The target is methylated-DNA--[protein]-cysteine S-methyltransferase, a repair protein that removes alkyl groups from damaged guanine in DNA. The site of interest combines a glycine-rich loop, the face of a neighbouring helix and the end of the chain. The binder is a 73-residue minibinder. No design described here was made or assayed, so all structures and effects on binding are computed predictions.

Target sequence: MNLKGTKFQIKVWNYLKKIPKGEIRTYLQVAKAIGKPKAHRAVANAIGKNPYAPKIPCHRVIRSDGGLGGYSGRGGIKTKLRLLRSEKVNI

Starting binder sequence: QNLMDRLSGKDRRRFERLGRKYFRKYKKQNPGKSDDDIYYMAGRKMKRILLRELGMNVQLRSVIAALVDVVSQ

Predicted starting complex, target first:
Amino acid sequence: MNLKGTKFQIKVWNYLKKIPKGEIRTYLQVAKAIGKPKAHRAVANAIGKNPYAPKIPCHRVIRSDGGLGGYSGRGGIKTKLRLLRSEKVNI
Amino acid sequence: QNLMDRLSGKDRRRFERLGRKYFRKYKKQNPGKSDDDIYYMAGRKMKRILLRELGMNVQLRSVIAALVDVVSQ
């Protein structure tokens, strides 16, 4: 699958592909994992611009304080919640 | 177990009423913010209410999930 985006976006999206079904990460964890621990806002922006949802599973990323964040795919946060529930994430 | 199943009929109806109230209030007060941000703001308020009034310390994501279910009906 050829991802189209900035170098930074593609780096973020490639990491998201590795998050297993039924697991979640925080935006901070994603930033740390890609070697940019201070870039959590930029990571959130890149995740929000993911045009490959849900194949690239941006719905599996939430806030460190427990907030769900958003979902850029069709249906917004309602779809995010449905996807997480279908994947047996404990909500 | 989702939050709404844990609430009694009276407490559930109060959560639904207050949840809609705070969502609408924050949406009106923040016209430039996404619904996702409004759910976050209302969720934090409702989490505080659940703790203060019912002694329930519910995870924020569970409160927000319940709020999304209530508001999107």

The binder meets the site with two helices. From helix 2, D36 lies against target G70 and hydrogen-bonds to the backbone of target Y71, Y39 touches target I77, and Y40 reaches target R63, D65 and G67. From helix 3, L60, R61 and I64 follow the target loop from G66 to L68, while A65, V68, D69 and S72 face the target helix bearing I77, K78, L81 and R85.

Each candidate is made from, and compared with, the best design so far, called the parent. Mutations always refer to the binder.

The first candidate combines D36Y, L60S and A65Y, and predicted binding is greatly reduced. In the parent, these positions touch target G70, the G66 and G67 pair, and L81, respectively. Two small side chains become bulky rings while a hydrophobic one becomes small and polar. The candidate cannot be placed reliably on the target, and the loss cannot be assigned to any one mutation.

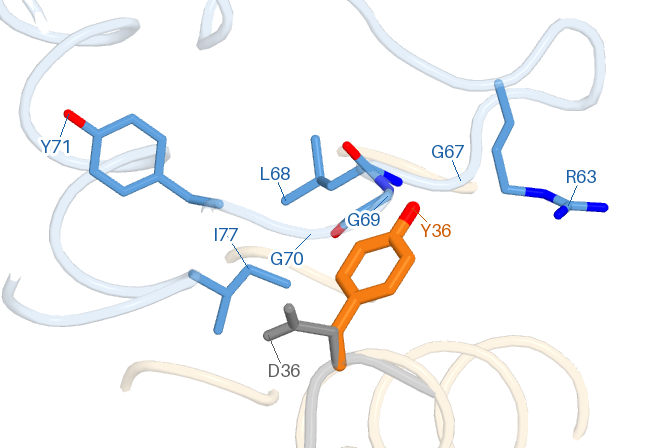
D36Y overlaid on the parent's pose near target G70 and Y71, with the old side chain in gray, the new one in orange and target residues in blue. These views use one predicted model apiece and draw its polar contacts as dashes; the text follows the consensus of the predictions, so the two can differ.

The next candidate pairs D36Y with A65N and S72R. Again, predicted binding is sharply reduced, and no dependable binding mode emerges. Asparagine brings a polar group to the position facing target L81, and arginine brings a positive charge to the one facing target K78. Either could be unfavourable, as could the tyrosine shared with the previous candidate.

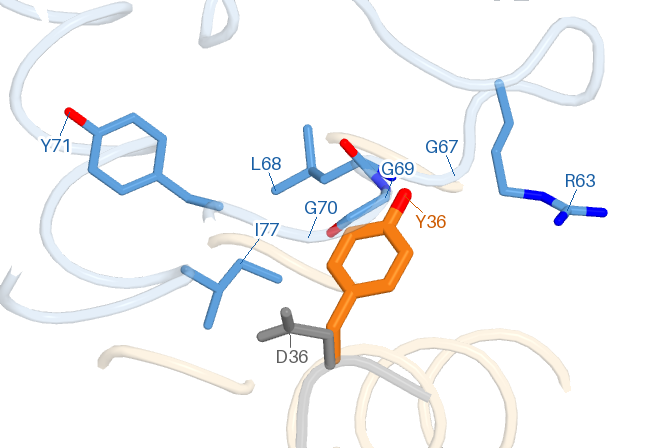
D36Y superimposed on the parent's pose beside target G69, G70 and Y71.

With L60I, R61L and A65Q together, predicted binding is much reduced. The parent's R61 touches target L68, shares a backbone hydrogen bond with target G66 and donates another hydrogen bond to the backbone of target N90. Leucine has no side-chain donor, but the contacts of binder L60 and A65 are altered at the same time. With the pose uncertain, these effects cannot be separated.

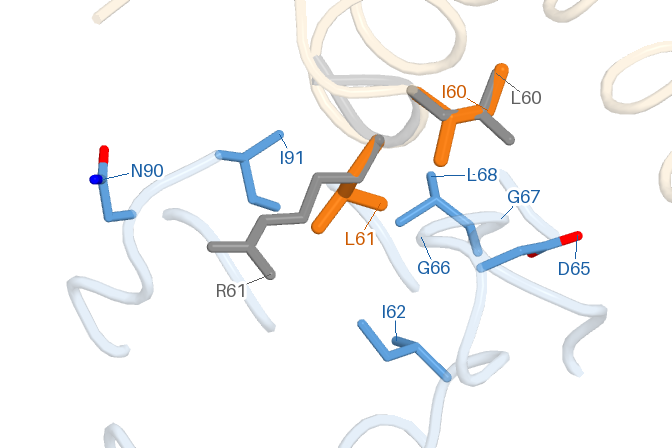
R61L and L60I overlaid on the parent's pose near target G66, G67, L68 and N90.

The single mutation G43A, in helix 2, reduces predicted binding. Neither glycine nor alanine makes a lasting contact with the target here, yet nearby contacts change. Binder Y40 leaves its packing against target R63 and D65 and hydrogen-bonds to the backbone of target L68 and G69. Binder L60 loses target G66, and binder D36 gains target G76. The added methyl group may shift how the binder's helices sit. The starting design remains the parent.

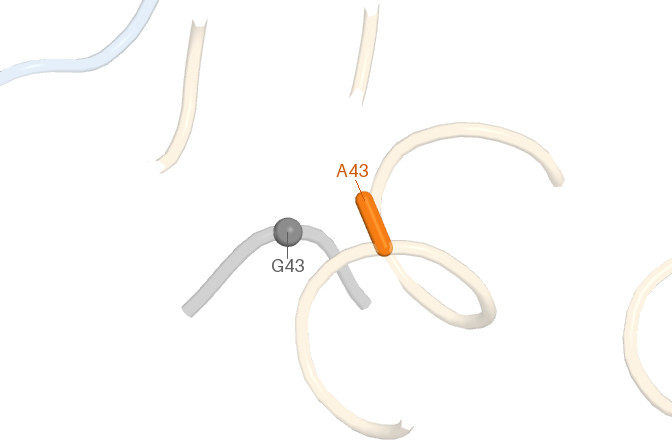
G43A, with no target residue close enough to be drawn.

S62V, in helix 3, improves predicted binding. The serine only grazes target I91, the last residue of the chain, whereas valine rests firmly against it. Binder A65 also gains contact with that isoleucine, although binder R61 loses its contact with target L68. Matching a hydrophobic target residue with a hydrophobic partner is the likely source of the gain. This candidate becomes the parent.

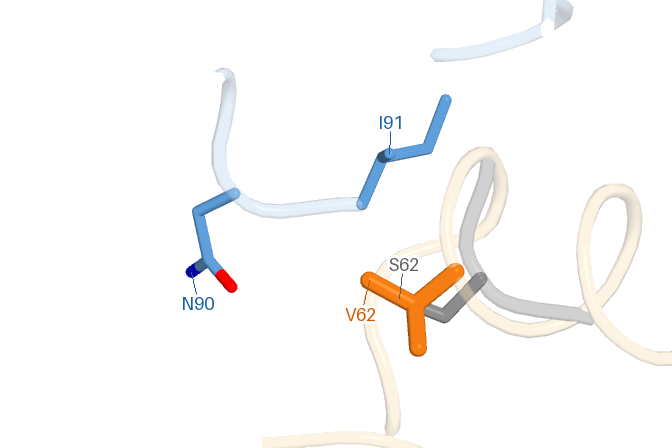
S62V beside target N90 and I91.

When I64S is made in this parent, predicted binding is strongly reduced. Both isoleucine and serine touch target L68, so the contacts alone do not explain the result. Serine offers much less nonpolar surface, which may leave the leucine poorly covered in this setting. The mutation is not kept.

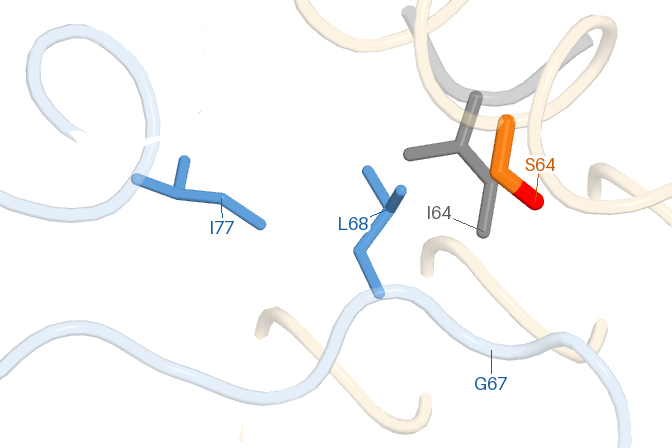
I64S with target G67, L68 and I77.

L60H also leaves predicted binding greatly reduced. The parent's leucine lies over target D65, G66 and G67, and with histidine there is no convincing bound arrangement. Because glycines lack side chains, a partner must fit directly against their backbone. A rigid, polar ring probably does this less well than leucine.

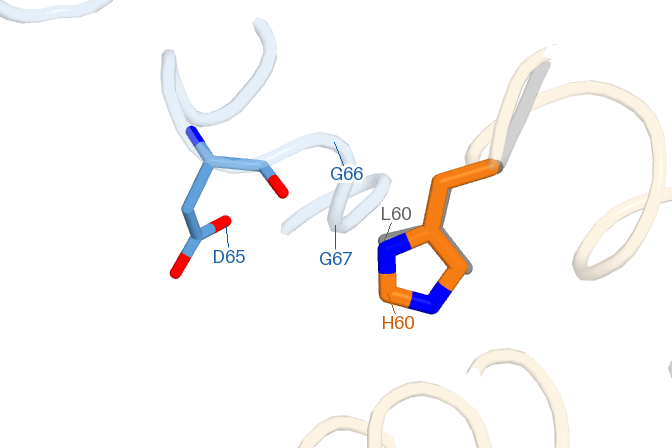
L60H next to target D65, G66 and G67.

The following candidate carries N2T, R61Y and I64S, and predicted binding is improved. In the parent, R61 touches target I24 and hydrogen-bonds to the backbone of target G66 and N90. Tyrosine gives up the bond to N90 but keeps the one to G66, which uses the binder's main chain. Its ring settles among target I24, I62, L68 and I91, a hydrophobic cluster that should suit an aromatic group. Binder S64 still touches target L68, and T2, in a binder loop, merely brushes target R85 and I91.

This candidate does not isolate any of its mutations, but it shows that the effect of I64S depends on context. One possibility is that the tyrosine now covers target L68, making a large side chain at binder position 64 less necessary. All three mutations pass into the new parent.

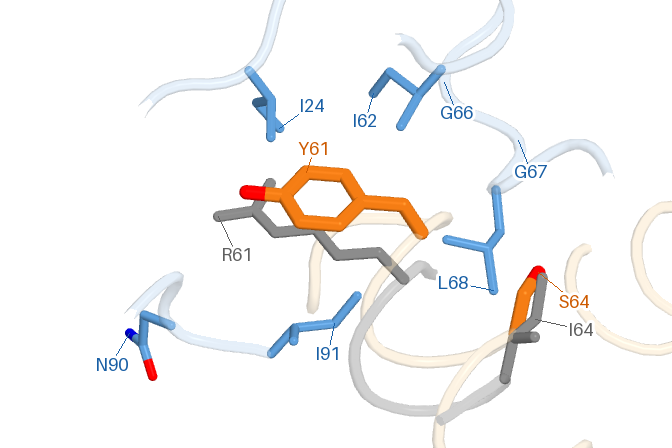
R61Y and I64S near target I24, I62, G66, L68 and I91.

Back in helix 2, Y40D improves predicted binding. The tyrosine lay against target R63, D65 and G67 and hydrogen-bonded to D65. Aspartate retains the G67 contact, forms a salt bridge with target R63 and accepts hydrogen bonds from the backbone of target L68 and G69. Binder R44, meanwhile, gains a salt bridge with target D65. A short carboxylate appears well suited to a spot lined by backbone NH groups and an arginine. D40 is carried forward.

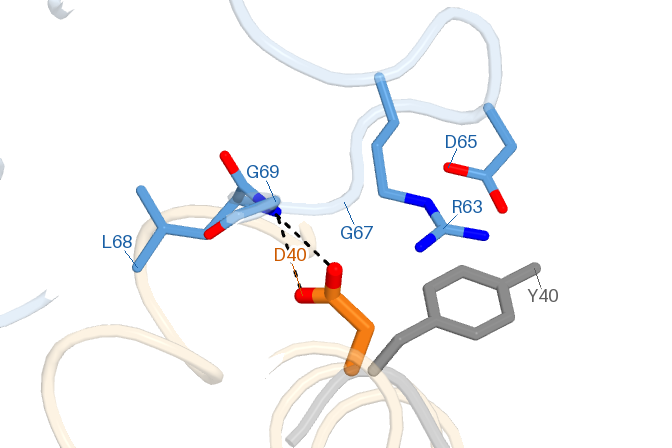
Y40D among target R63, D65, G67, L68 and G69.

D40E lengthens that side chain by one methylene group, and predicted binding is greatly reduced. Glutamate keeps the hydrogen bonds to the backbone of target L68 and G69, but it loses the salt bridge with target R63 and comes close to the like charge of target D65. Binder D37 also loses its salt bridge with that arginine, and binder S64 parts from target L68. A new bond from binder D36 to the backbone of target Y71 does not make up for this. The position of the charge seems to matter as much as its sign.

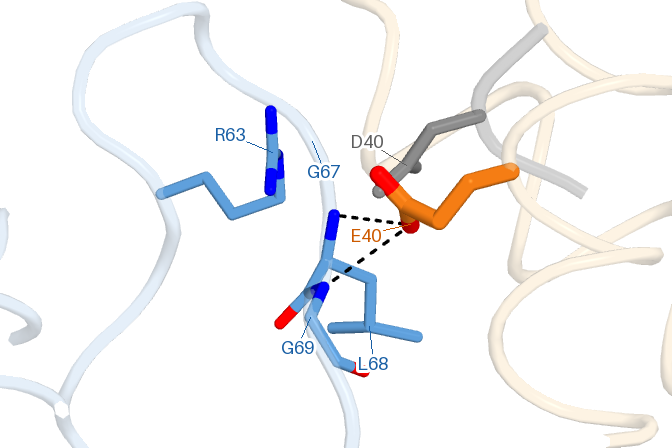
D40E beside target R63, G67, L68 and G69.

A large reduction in predicted binding follows A65K. The parent's alanine sits against target L81 and I91, and the lysine candidate finds no reliable pose. A long, charged side chain is probably hard to accommodate between these hydrophobic residues, particularly with the positive charge of target R85 nearby.

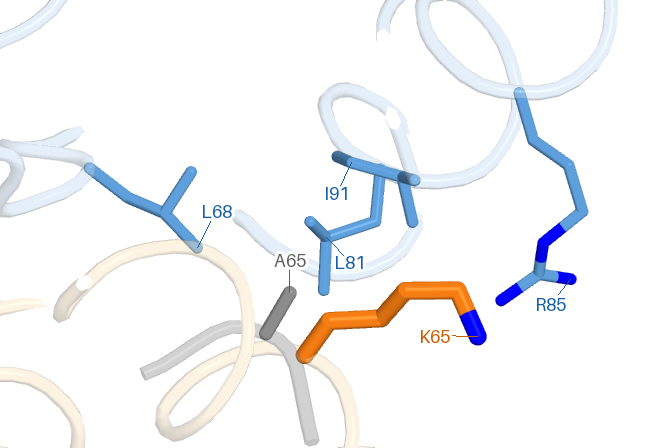
A65K near target L68, L81, R85 and I91.

Y61R restores the original arginine, and predicted binding is severely reduced. The tyrosine's contacts with target I24, I62, L68 and I91 give way to an ill-defined complex. Since T2 and S64 are still present, this comparison isolates position 61 and shows that the current parent depends on its tyrosine. Arginine was workable alongside I64, which fits the idea that at least one of these two binder positions must supply substantial hydrophobic surface.

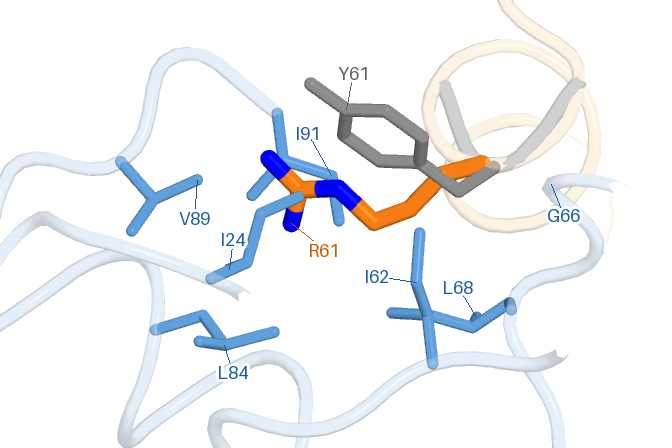
Y61R superimposed on the parent's pose among target I24, I62, L68 and I91.

With S72D, near the end of helix 3, predicted binding is essentially unchanged. Serine touches target K78, and aspartate keeps that contact while adding a salt bridge. At the edge of an interface, an ion pair may do little more than replace the interactions both charges had with water. The parent keeps S72.

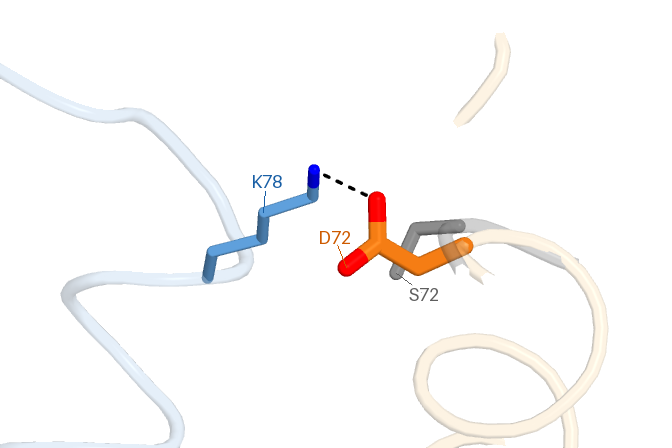
S72D next to target K78.

L60I, now on its own, greatly reduces predicted binding. The leucine lies against target G66 and G67, whereas the isoleucine candidate cannot be positioned with confidence. The two residues are isomers of similar hydrophobicity, but isoleucine branches closer to the backbone. Taken with the histidine result, this suggests that the glycine surface needs leucine's particular shape.

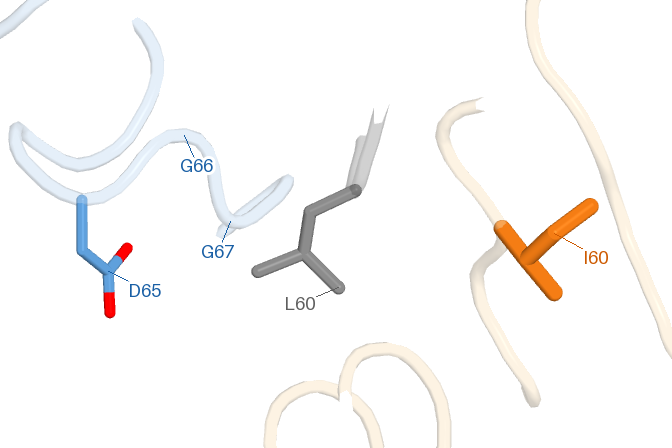
L60I overlaid on the parent's pose beside target D65, G66 and G67.

Predicted binding is also heavily reduced by A65G. The methyl group that touched target L81 and I91 is removed, and the pose becomes uncertain. Glycine may both leave a gap and loosen helix 3. Since lengthening this side chain to lysine was also costly, the space seems to call for something small and nonpolar.

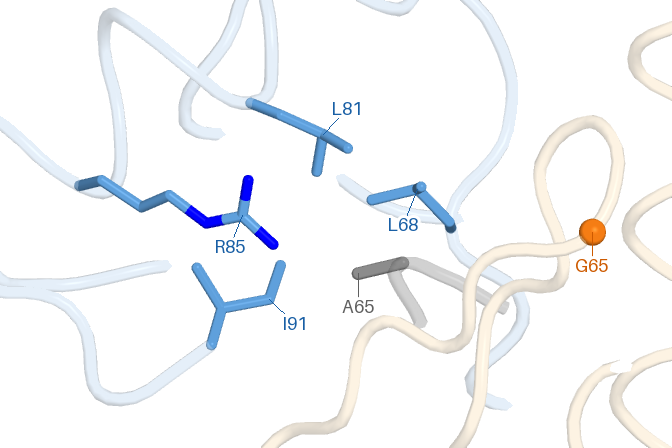
A65G superimposed on the parent's pose near target L81 and I91.

Combining D36E, D40E and A65G leaves predicted binding far below the parent's. These mutations alter the residues touching target G70, R63, and L81 and I91, respectively, and no trustworthy pose results. D40E and A65G were each damaging alone, so the candidate says little about glutamate at binder position 36.

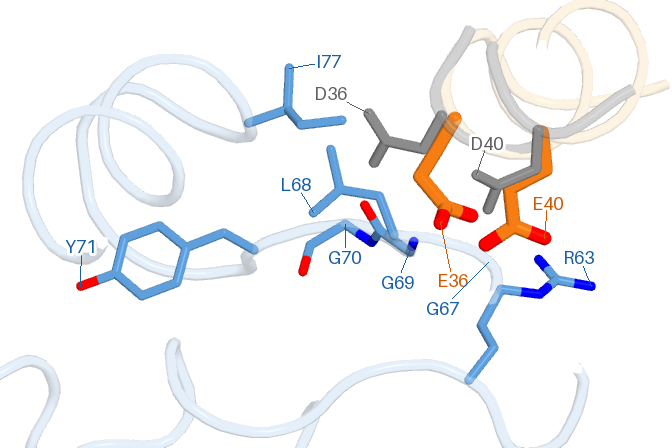
D40E and D36E overlaid on the parent's pose along target R63 and G67 to Y71.

For Y39S, in helix 2, predicted binding is greatly reduced. The tyrosine leans against target I77, while serine makes no persistent contact with the target. The simplest reading is that a large side chain is needed to reach and cover this isoleucine, although the ring might also support the binder's own fold.

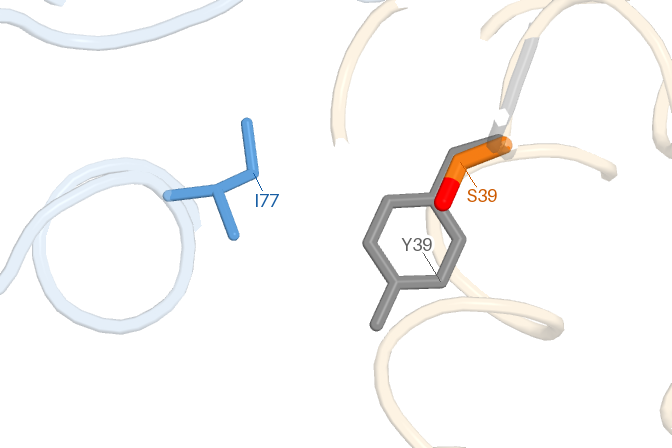
Y39S with target I77.

D40K reverses a charge, and predicted binding is sharply reduced. Lysine lies along target D65, G66 and G67 and forms a salt bridge with D65, but it places a positive charge near target R63 and lacks the aspartate's bonds to the loop backbone. Binder D36 leaves target G70 for R63 and the backbone of L68, and binder T2 settles against target R85. Binder Y39 loses target I77, and binder R44 loses target D65. The new ion pair thus seems a poor exchange for the network it displaces.

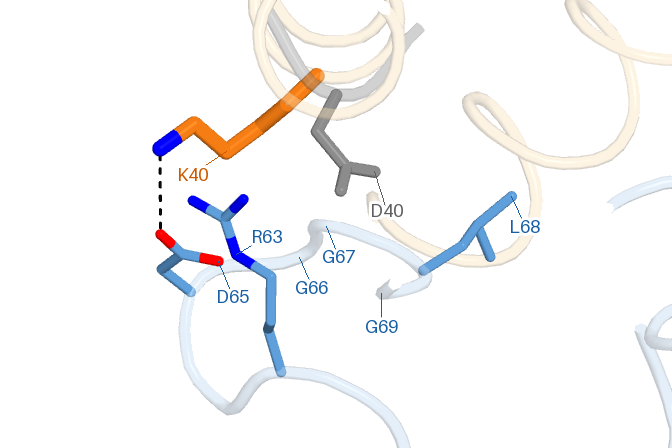
D40K among target R63, D65, G66 and G67.

The best design overall is the parent established by Y40D. It carries N2T, Y40D, R61Y, S62V and I64S, its modelled interface is confident, and its predicted binding is greatly improved over the start.

Final binder sequence: QTLMDRLSGKDRRRFERLGRKYFRKYKKQNPGKSDDDIYDMAGRKMKRILLRELGMNVQLYVVSAALVDVVSQ

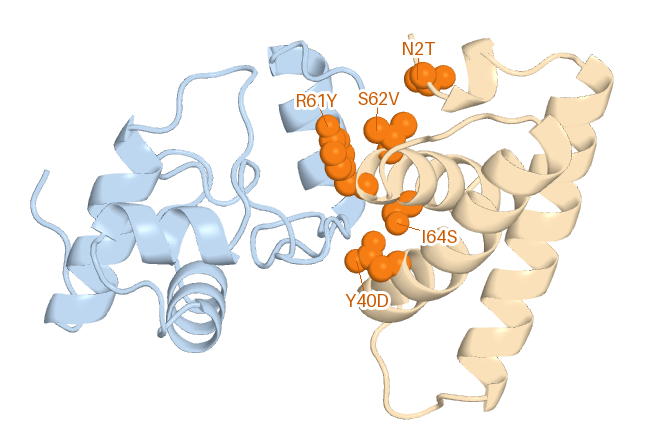
The whole final complex, with the target in pale blue, the binder in pale orange and the side chains that differ from the start as orange spheres.

For this target, the predictions favour a binder that matches the charges around the glycine-rich loop and covers the hydrophobic residues beside it. On helix 2, they favour aspartate at position 40, where it can reach both target R63 and the loop backbone. Binder D37 and R44 accompany it, pairing with target R63 and D65, and a large side chain such as tyrosine at position 39 covers target I77.

On helix 3, they favour leucine at position 60 over target G66 and G67, tyrosine at 61 in the cluster of target I24, I62, L68 and I91, a nonpolar residue such as valine at 62, and alanine at 65 against target L81 and I91. Position 72 accepts serine or aspartate. Binder V68, against target I77 and L81, and D69, paired with target R85, belong to the interface but were never varied, and binder D36 was never varied alone.

The predictions argue against glutamate or lysine at binder position 40, histidine or isoleucine at 60, lysine or glycine at 65, serine at 39 and alanine at 43. They also disfavour serine at 64 when position 61 is arginine. Here, close fit and the placement of charge appear to count for more than simply adding a salt bridge.